The binder covers a surface of a ThuA domain-containing protein from Micrococcales where helices, a strand and nearby loops meet. Phenylalanine, valine and other nonpolar side chains lie there among charged ones.

Target sequence: MVWFHGSAVQEDDWGYPEEYNVMRGAKLSVPTGLRPRPWGEALLQTAEPRHPITEGISGTWTVTGDDILTGVQLYEGAEVLLSVFDDVESYRNAPMWPMSHYPVAIPAEGVEGLPGINTLQPLAWINNYGEGRSFTITIGHDIDTFRRIEFLRMFPRGVEWAAQGKVTLEGPDRRGERRFLPWPYYNHEG

The starting binder, a three-helix minibinder of 66 residues: HDDDDDEEIEYEIERILRLFRNADPEVRDRILKSFEVMVAEYAGSDDSEIYEILESILDKFEKLLS

All structures and effects on binding here are computed, coming from predicted complexes and the scoring of their interfaces rather than from measurement. Each trial changes the current lead, meaning the best binder so far.

What does leucine in place of Tyr11, in the binder's first helix, do? Predicted affinity stays about level. The tyrosine rests against target Pro172, while leucine finds no lasting partner, which suggests that this ring contact is dispensable in the starting design. The change is not kept.

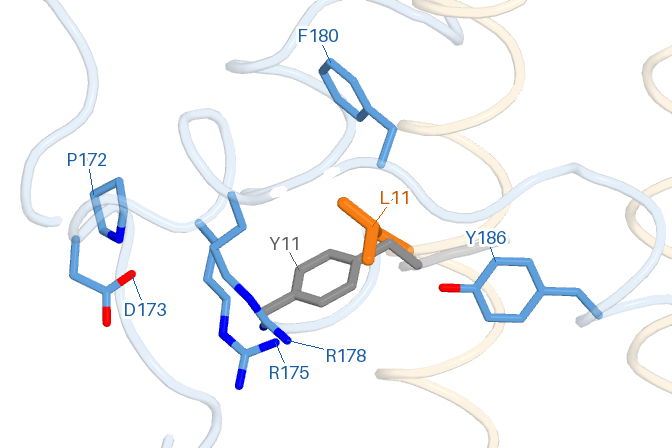
Leucine in place of Tyr11 near target Pro172 and Arg178, with the old side chain gray, the new one orange and target residues blue. Throughout, dashed lines are the polar contacts of just the one model drawn; the description keeps to bonds found in a majority of the models.

How does the binder fare with lysine in place of Asp47, in a loop, and alanine in place of Ile53, in the third helix? It is expected to be a far weaker binder. Asp47 grazes target His141, Asp142 and Ile143, and Ile53 leans on target Phe146. The variant cannot be placed reliably on the target, so the charge reversal, the lost nonpolar bulk or both could be responsible. Neither change is kept.

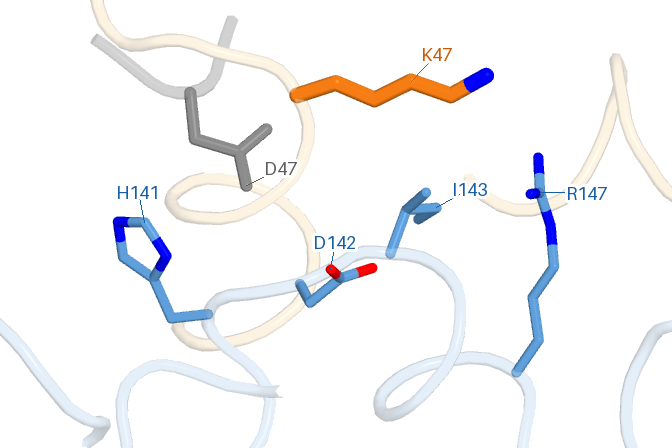
Lysine in place of Asp47, overlaid on the earlier pose, with target His141, Asp142, Ile143 and Arg147.

What if lysine in place of Asp47 comes with glutamine in place of Arg15, in the first helix? Predicted affinity falls steeply, and the pair is dropped. Arg15 hydrogen-bonds to the backbone of target Glu170 and lies against target Gly171, but the variant gives no dependable pose for comparison. As the change common to two large losses, Lys47 comes under suspicion.

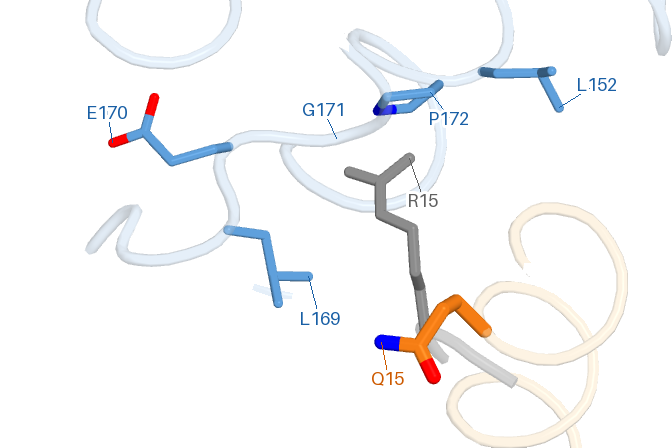
Glutamine in place of Arg15, with target Leu169, Glu170 and Gly171.

And what comes of phenylalanine in place of Glu8, in the first helix, together with lysine in place of Asp47? This variant is far inferior by the score and is set aside. Glu8 only brushes target Arg147 and Leu152, and the new contacts are too uncertain to read. With Lys47 again present, the trial says little about phenylalanine itself.

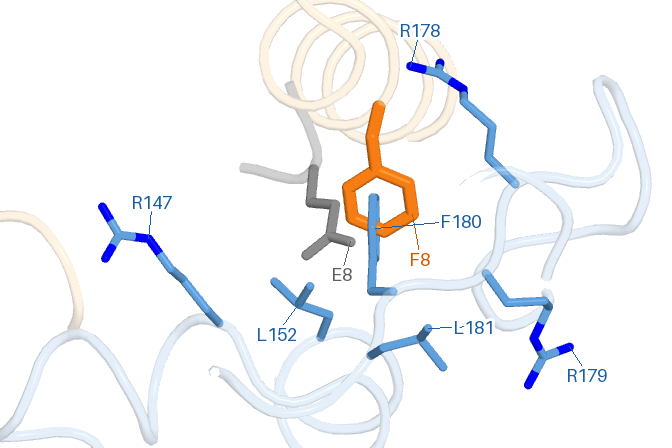
Phenylalanine in place of Glu8, overlaid on the earlier pose, with target Arg147, Leu152 and Phe180.

Does glutamine in place of Arg15, with alanine in place of Lys33 in the second helix, make a difference? The pair is expected neither to help nor to hurt. Gln15 gives up the hydrogen bond to target Glu170 and just reaches target Leu169, while position 33 has no steady partner either way. Arginine's contacts thus seem expendable, which points further to Lys47 in the earlier pairing. The starting design remains the current lead.

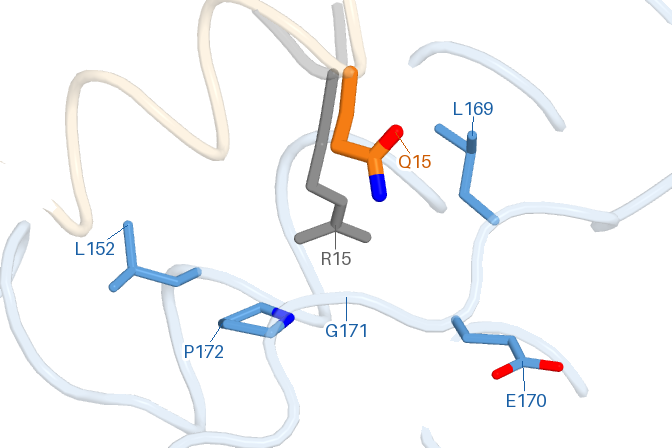
Glutamine in place of Arg15, beside target Leu169 through Pro172.

What follows from isoleucine in place of Leu19, in the first helix, and alanine in place of Val37, in the second? Together they are predicted to diminish binding greatly, and both are discarded. Leu19 sits against target Glu160 and Val37 against target Met1, whereas the variant has no trustworthy placement. Branching nearer the backbone at 19 or a shorter reach at 37 might spoil the fit, but this trial cannot separate them.

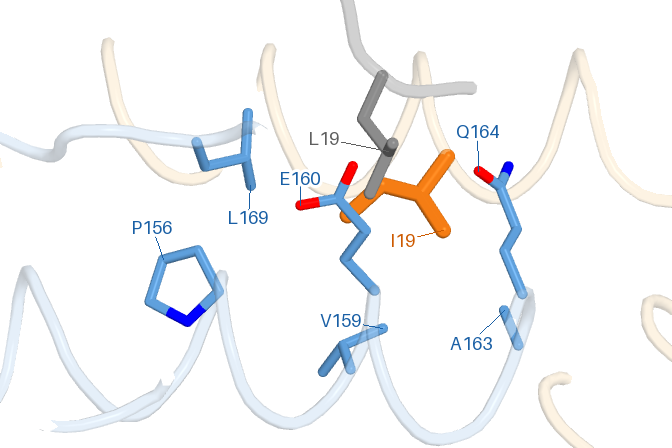
Isoleucine in place of Leu19, with target Val159, Glu160 and Ala163.

How does valine in place of Ile31, in the second helix, compare with the current lead? Predicted affinity falls sharply, so isoleucine stays. Ile31 nestles against target Val159 and Ala163, and with valine no clear binding arrangement emerges. Valine is just one carbon smaller, so the likely lesson is that these short target side chains need a partner long enough to reach them.

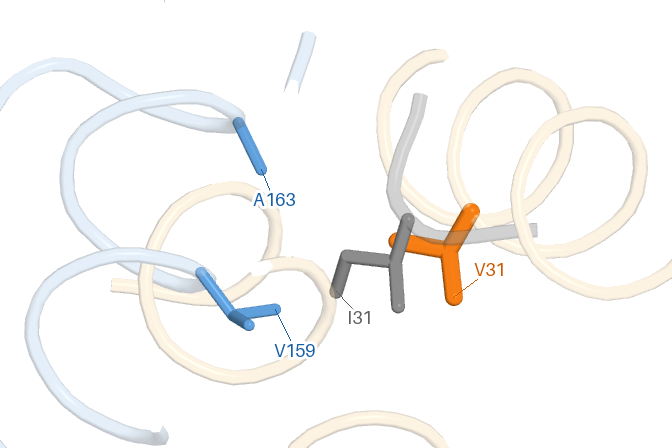
Valine in place of Ile31, overlaid on the earlier pose, with target Val159 and Ala163.

What is the effect of phenylalanine in place of Asp47? It is expected to hurt badly and is not adopted. Aspartate's light touch on target His141, Asp142 and Ile143 gives way to an unresolved pose. This trial isolates position 47, yet such faint contacts do not explain so large a loss. Aspartate may shape the binder's loop or supply a useful negative charge, and neither phenylalanine nor lysine would be likely to substitute.

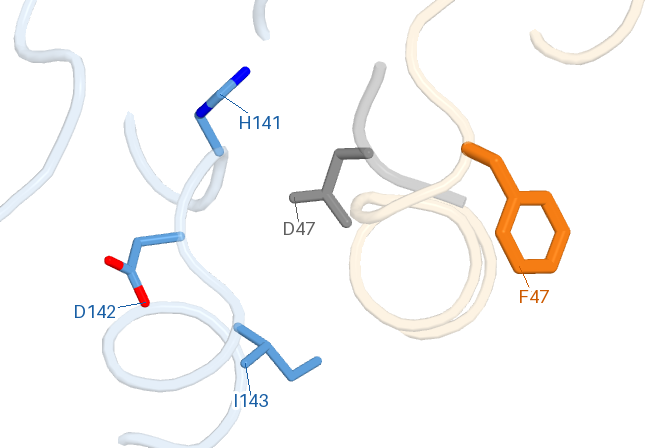
Phenylalanine in place of Asp47, overlaid on the earlier pose, with target His141, Asp142 and Ile143.

What happens with lysine in place of Leu54, in the third helix? The result is far inferior by the score, and leucine is retained. Leu54 meets the ring of target Phe4, while the lysine variant has no reliable position on the target. Burying a charge beside a nonpolar ring means stripping away its water, a plausible cause of the loss.

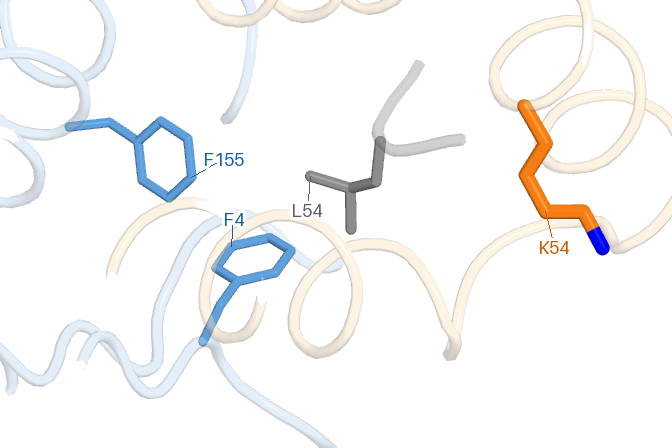
Lysine in place of Leu54, overlaid on the earlier pose, with target Phe4 and Phe155.

Near the binder's amino terminus, what do arginine in place of Asp2 and tyrosine in place of Glu7 bring? Predicted affinity is essentially unchanged, and neither is carried forward. Asp2 has no stable contact, whereas Arg2 approaches the similarly charged target Arg147. Tyr7 loses glutamate's faint touch on target Arg178. Both positions appear too peripheral for these differences to matter.

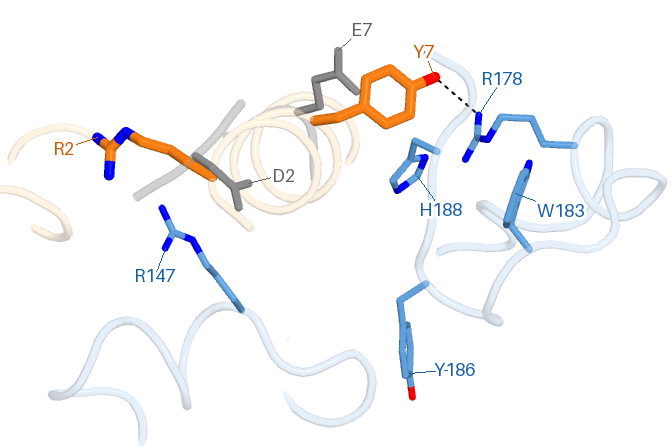
Arginine in place of Asp2 and tyrosine in place of Glu7, with target Arg147, Arg178 and Trp183.

Where does glutamine in place of Arg15, joined by aspartate in place of Ser45 in a loop, leave the design? It is expected to be a stronger binder and becomes the current lead. Gln15 again trades arginine's contacts for a brush with target Leu169, and neither residue at 45 holds a steady contact. Elsewhere, binder Glu12 now meets target Phe146.

Since Gln15 with Ala33 is neutral, Asp45 may be contributing, perhaps through charge or loop shape. It is not tested alone, however, and the contacts at the changed positions do not explain the gain.

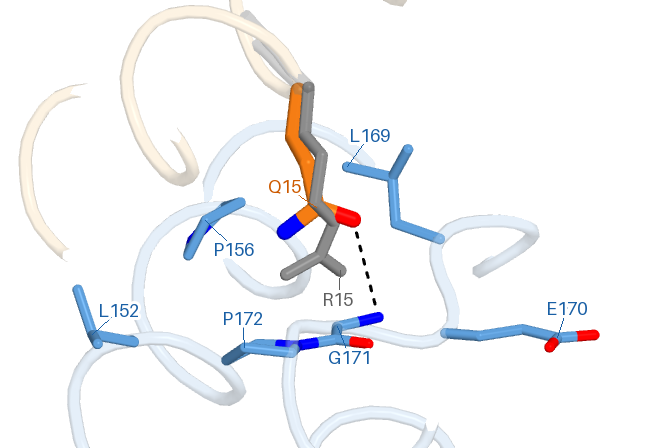
Glutamine in place of Arg15, with target Pro156, Leu169 and Glu170.

What does leucine in place of Glu12, in the first helix, do to this design? It is predicted to boost binding and joins Gln15 and Asp45 in the current lead. Glutamate lies among target Phe146, Leu152 and Pro156, all nonpolar. Leucine keeps those neighbors and adds target Phe155. Binder Gln15 also settles against target Pro156, though binder Ile53 leaves target Phe146. The gain probably comes from replacing a partly buried charge with a side chain that matches its oily surroundings.

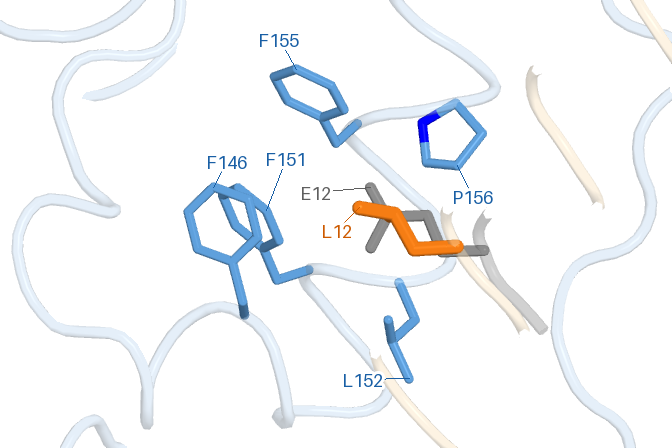
Leucine in place of Glu12, among target Phe146, Leu152, Phe155 and Pro156.

How do phenylalanine in place of Leu12 and leucine in place of Met38, in the second helix, work out? Predicted affinity falls, and the current lead stands. Phe12 touches the same target residues as leucine, while Leu38 keeps target Val2 and Phe4 but misses Phe155. Binder Ile16 also loses target Phe155, and new contacts, including a hydrogen bond from binder Tyr42 to the backbone of target Gly6, do not compensate. Crowding at 12 or the loss of methionine's reach at 38 could be the cause.

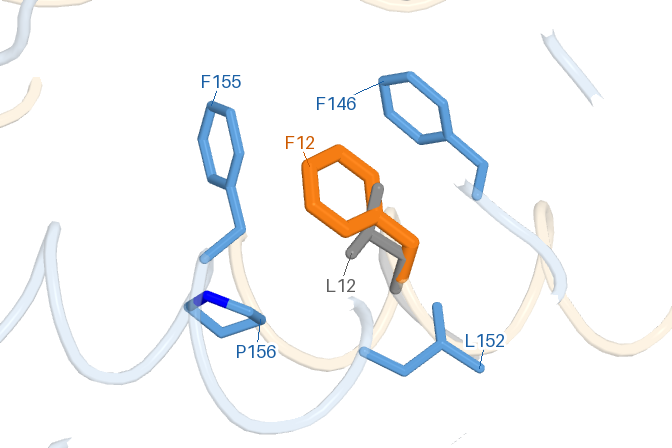
Phenylalanine in place of Leu12, among target Phe146, Leu152, Phe155 and Pro156.

What about glutamate in place of Asp45? The two designs are about equal by the score, so aspartate stays. It has no regular target partner, and the longer glutamate only skims target His141. Both are acidic, and their length seems to matter little here.

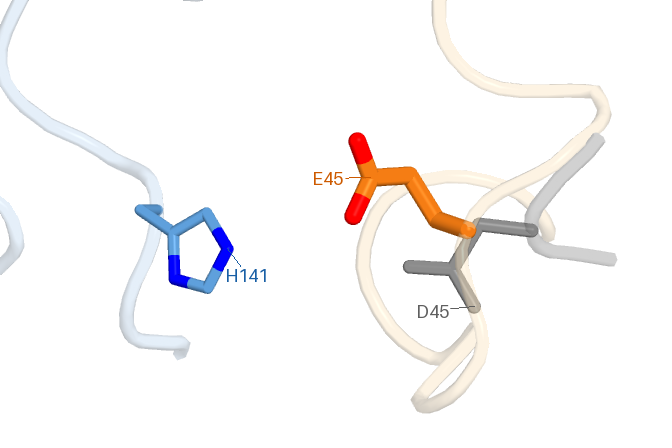
Glutamate in place of Asp45, with target His141.

What results from phenylalanine in place of both Glu8 and Ile16, in the first helix? Predicted affinity holds about steady, and neither change is kept. Phe8 adds target Ile143 and Phe146 to glutamate's contacts with Arg147 and Leu152. Phe16 adds target Val159 to isoleucine's contacts with Phe155 and Pro156. However, binder Leu12 loses target Phe155, and binder Leu19 and Ile31 lose target Val159. The rings may simply take over surface that their neighbors already cover.

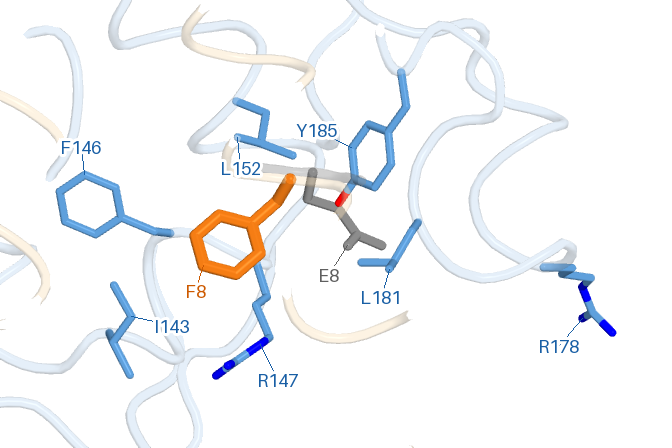
Phenylalanine in place of Glu8, with target Ile143, Phe146, Arg147 and Leu152.

How does isoleucine in place of Leu19 fare by itself? It is expected to hurt, so leucine remains. Leu19 rests on target Val159 and Glu160, and isoleucine reaches target Pro156 and Leu169 as well. Yet binder Arg30 no longer presses against target Ala163, and binder Ile31 parts from target Val159. The altered branching seems to disturb the second helix's fit, and it may account for part of the earlier loss alongside Ala37.

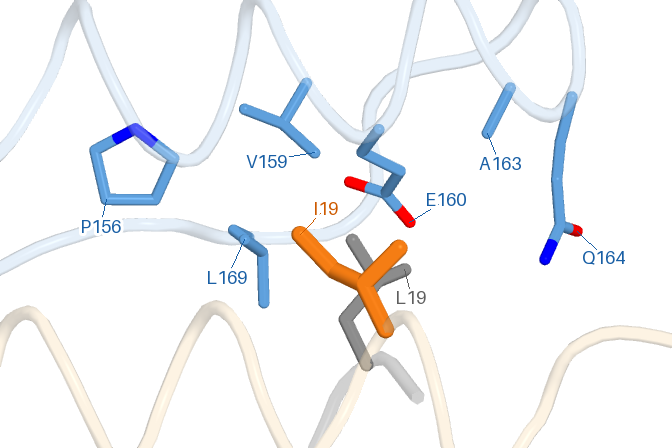
Isoleucine in place of Leu19, with target Pro156, Val159, Glu160 and Leu169.

What if phenylalanine stands in place of both Glu8 and Leu54? The variant is expected to bind about as well as the current lead, which is retained. Phe8 keeps target Arg147 and exchanges Leu152 for Ile143, Phe146 and Phe180. Phe54 keeps target Phe4 and adds Phe146 and Phe155, while binder Ile16 shifts from target Phe155 to Val159. Set beside the lysine result, this suggests that position 54 needs nonpolar character more than a particular size.

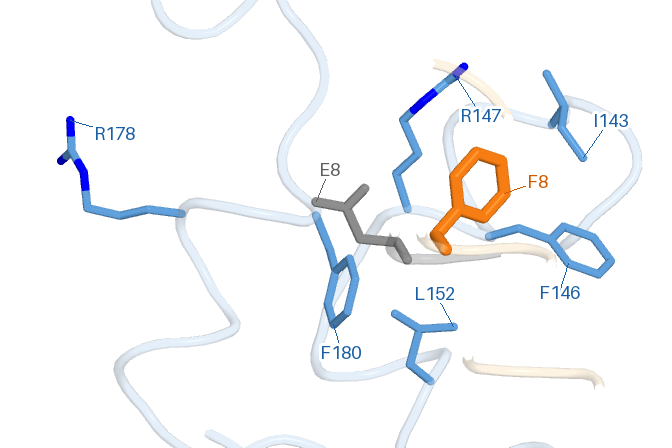
Phenylalanine in place of Glu8, with target Ile143, Phe146, Arg147 and Phe180.

The best design overall has leucine in place of Glu12, glutamine in place of Arg15 and aspartate in place of Ser45. It is far superior to the start by the score, and its interface is predicted with confidence.

Its sequence: HDDDDDEEIEYLIEQILRLFRNADPEVRDRILKSFEVMVAEYAGDDDSEIYEILESILDKFEKLLS

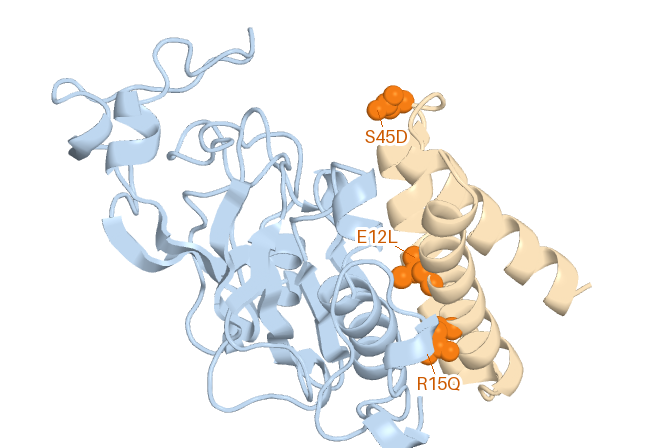
The whole final complex, with the target pale blue, the binder pale orange and the side chains that differ from the start as orange spheres.

The predictions favor a closely fitted nonpolar face on the binder. Leucine suits position 12, against target Phe146, Leu152, Phe155 and Pro156. Around target Val159, shape matters: leucine is preferred to isoleucine at binder position 19, and isoleucine strongly preferred to valine at 31. Binder position 54 calls for a nonpolar side chain against target Phe4. Binder Met38, spanning target Val2, Phe4 and Phe155, is worth keeping, as are binder Val37 and Ile53, though the evidence for these three comes only from paired changes.

In the binder's loop, the predictions favor aspartate at 47 and accept either acidic residue at 45 alongside Gln15. Binder positions 2, 7, 11 and 33 tolerate the replacements tried in the starting design. The things to avoid are a charge at 12 or 54, a shorter side chain at 31, and lysine or phenylalanine at 47. Extra aromatic rings can touch more of the target, but in the combinations tried they bring no rise in predicted affinity.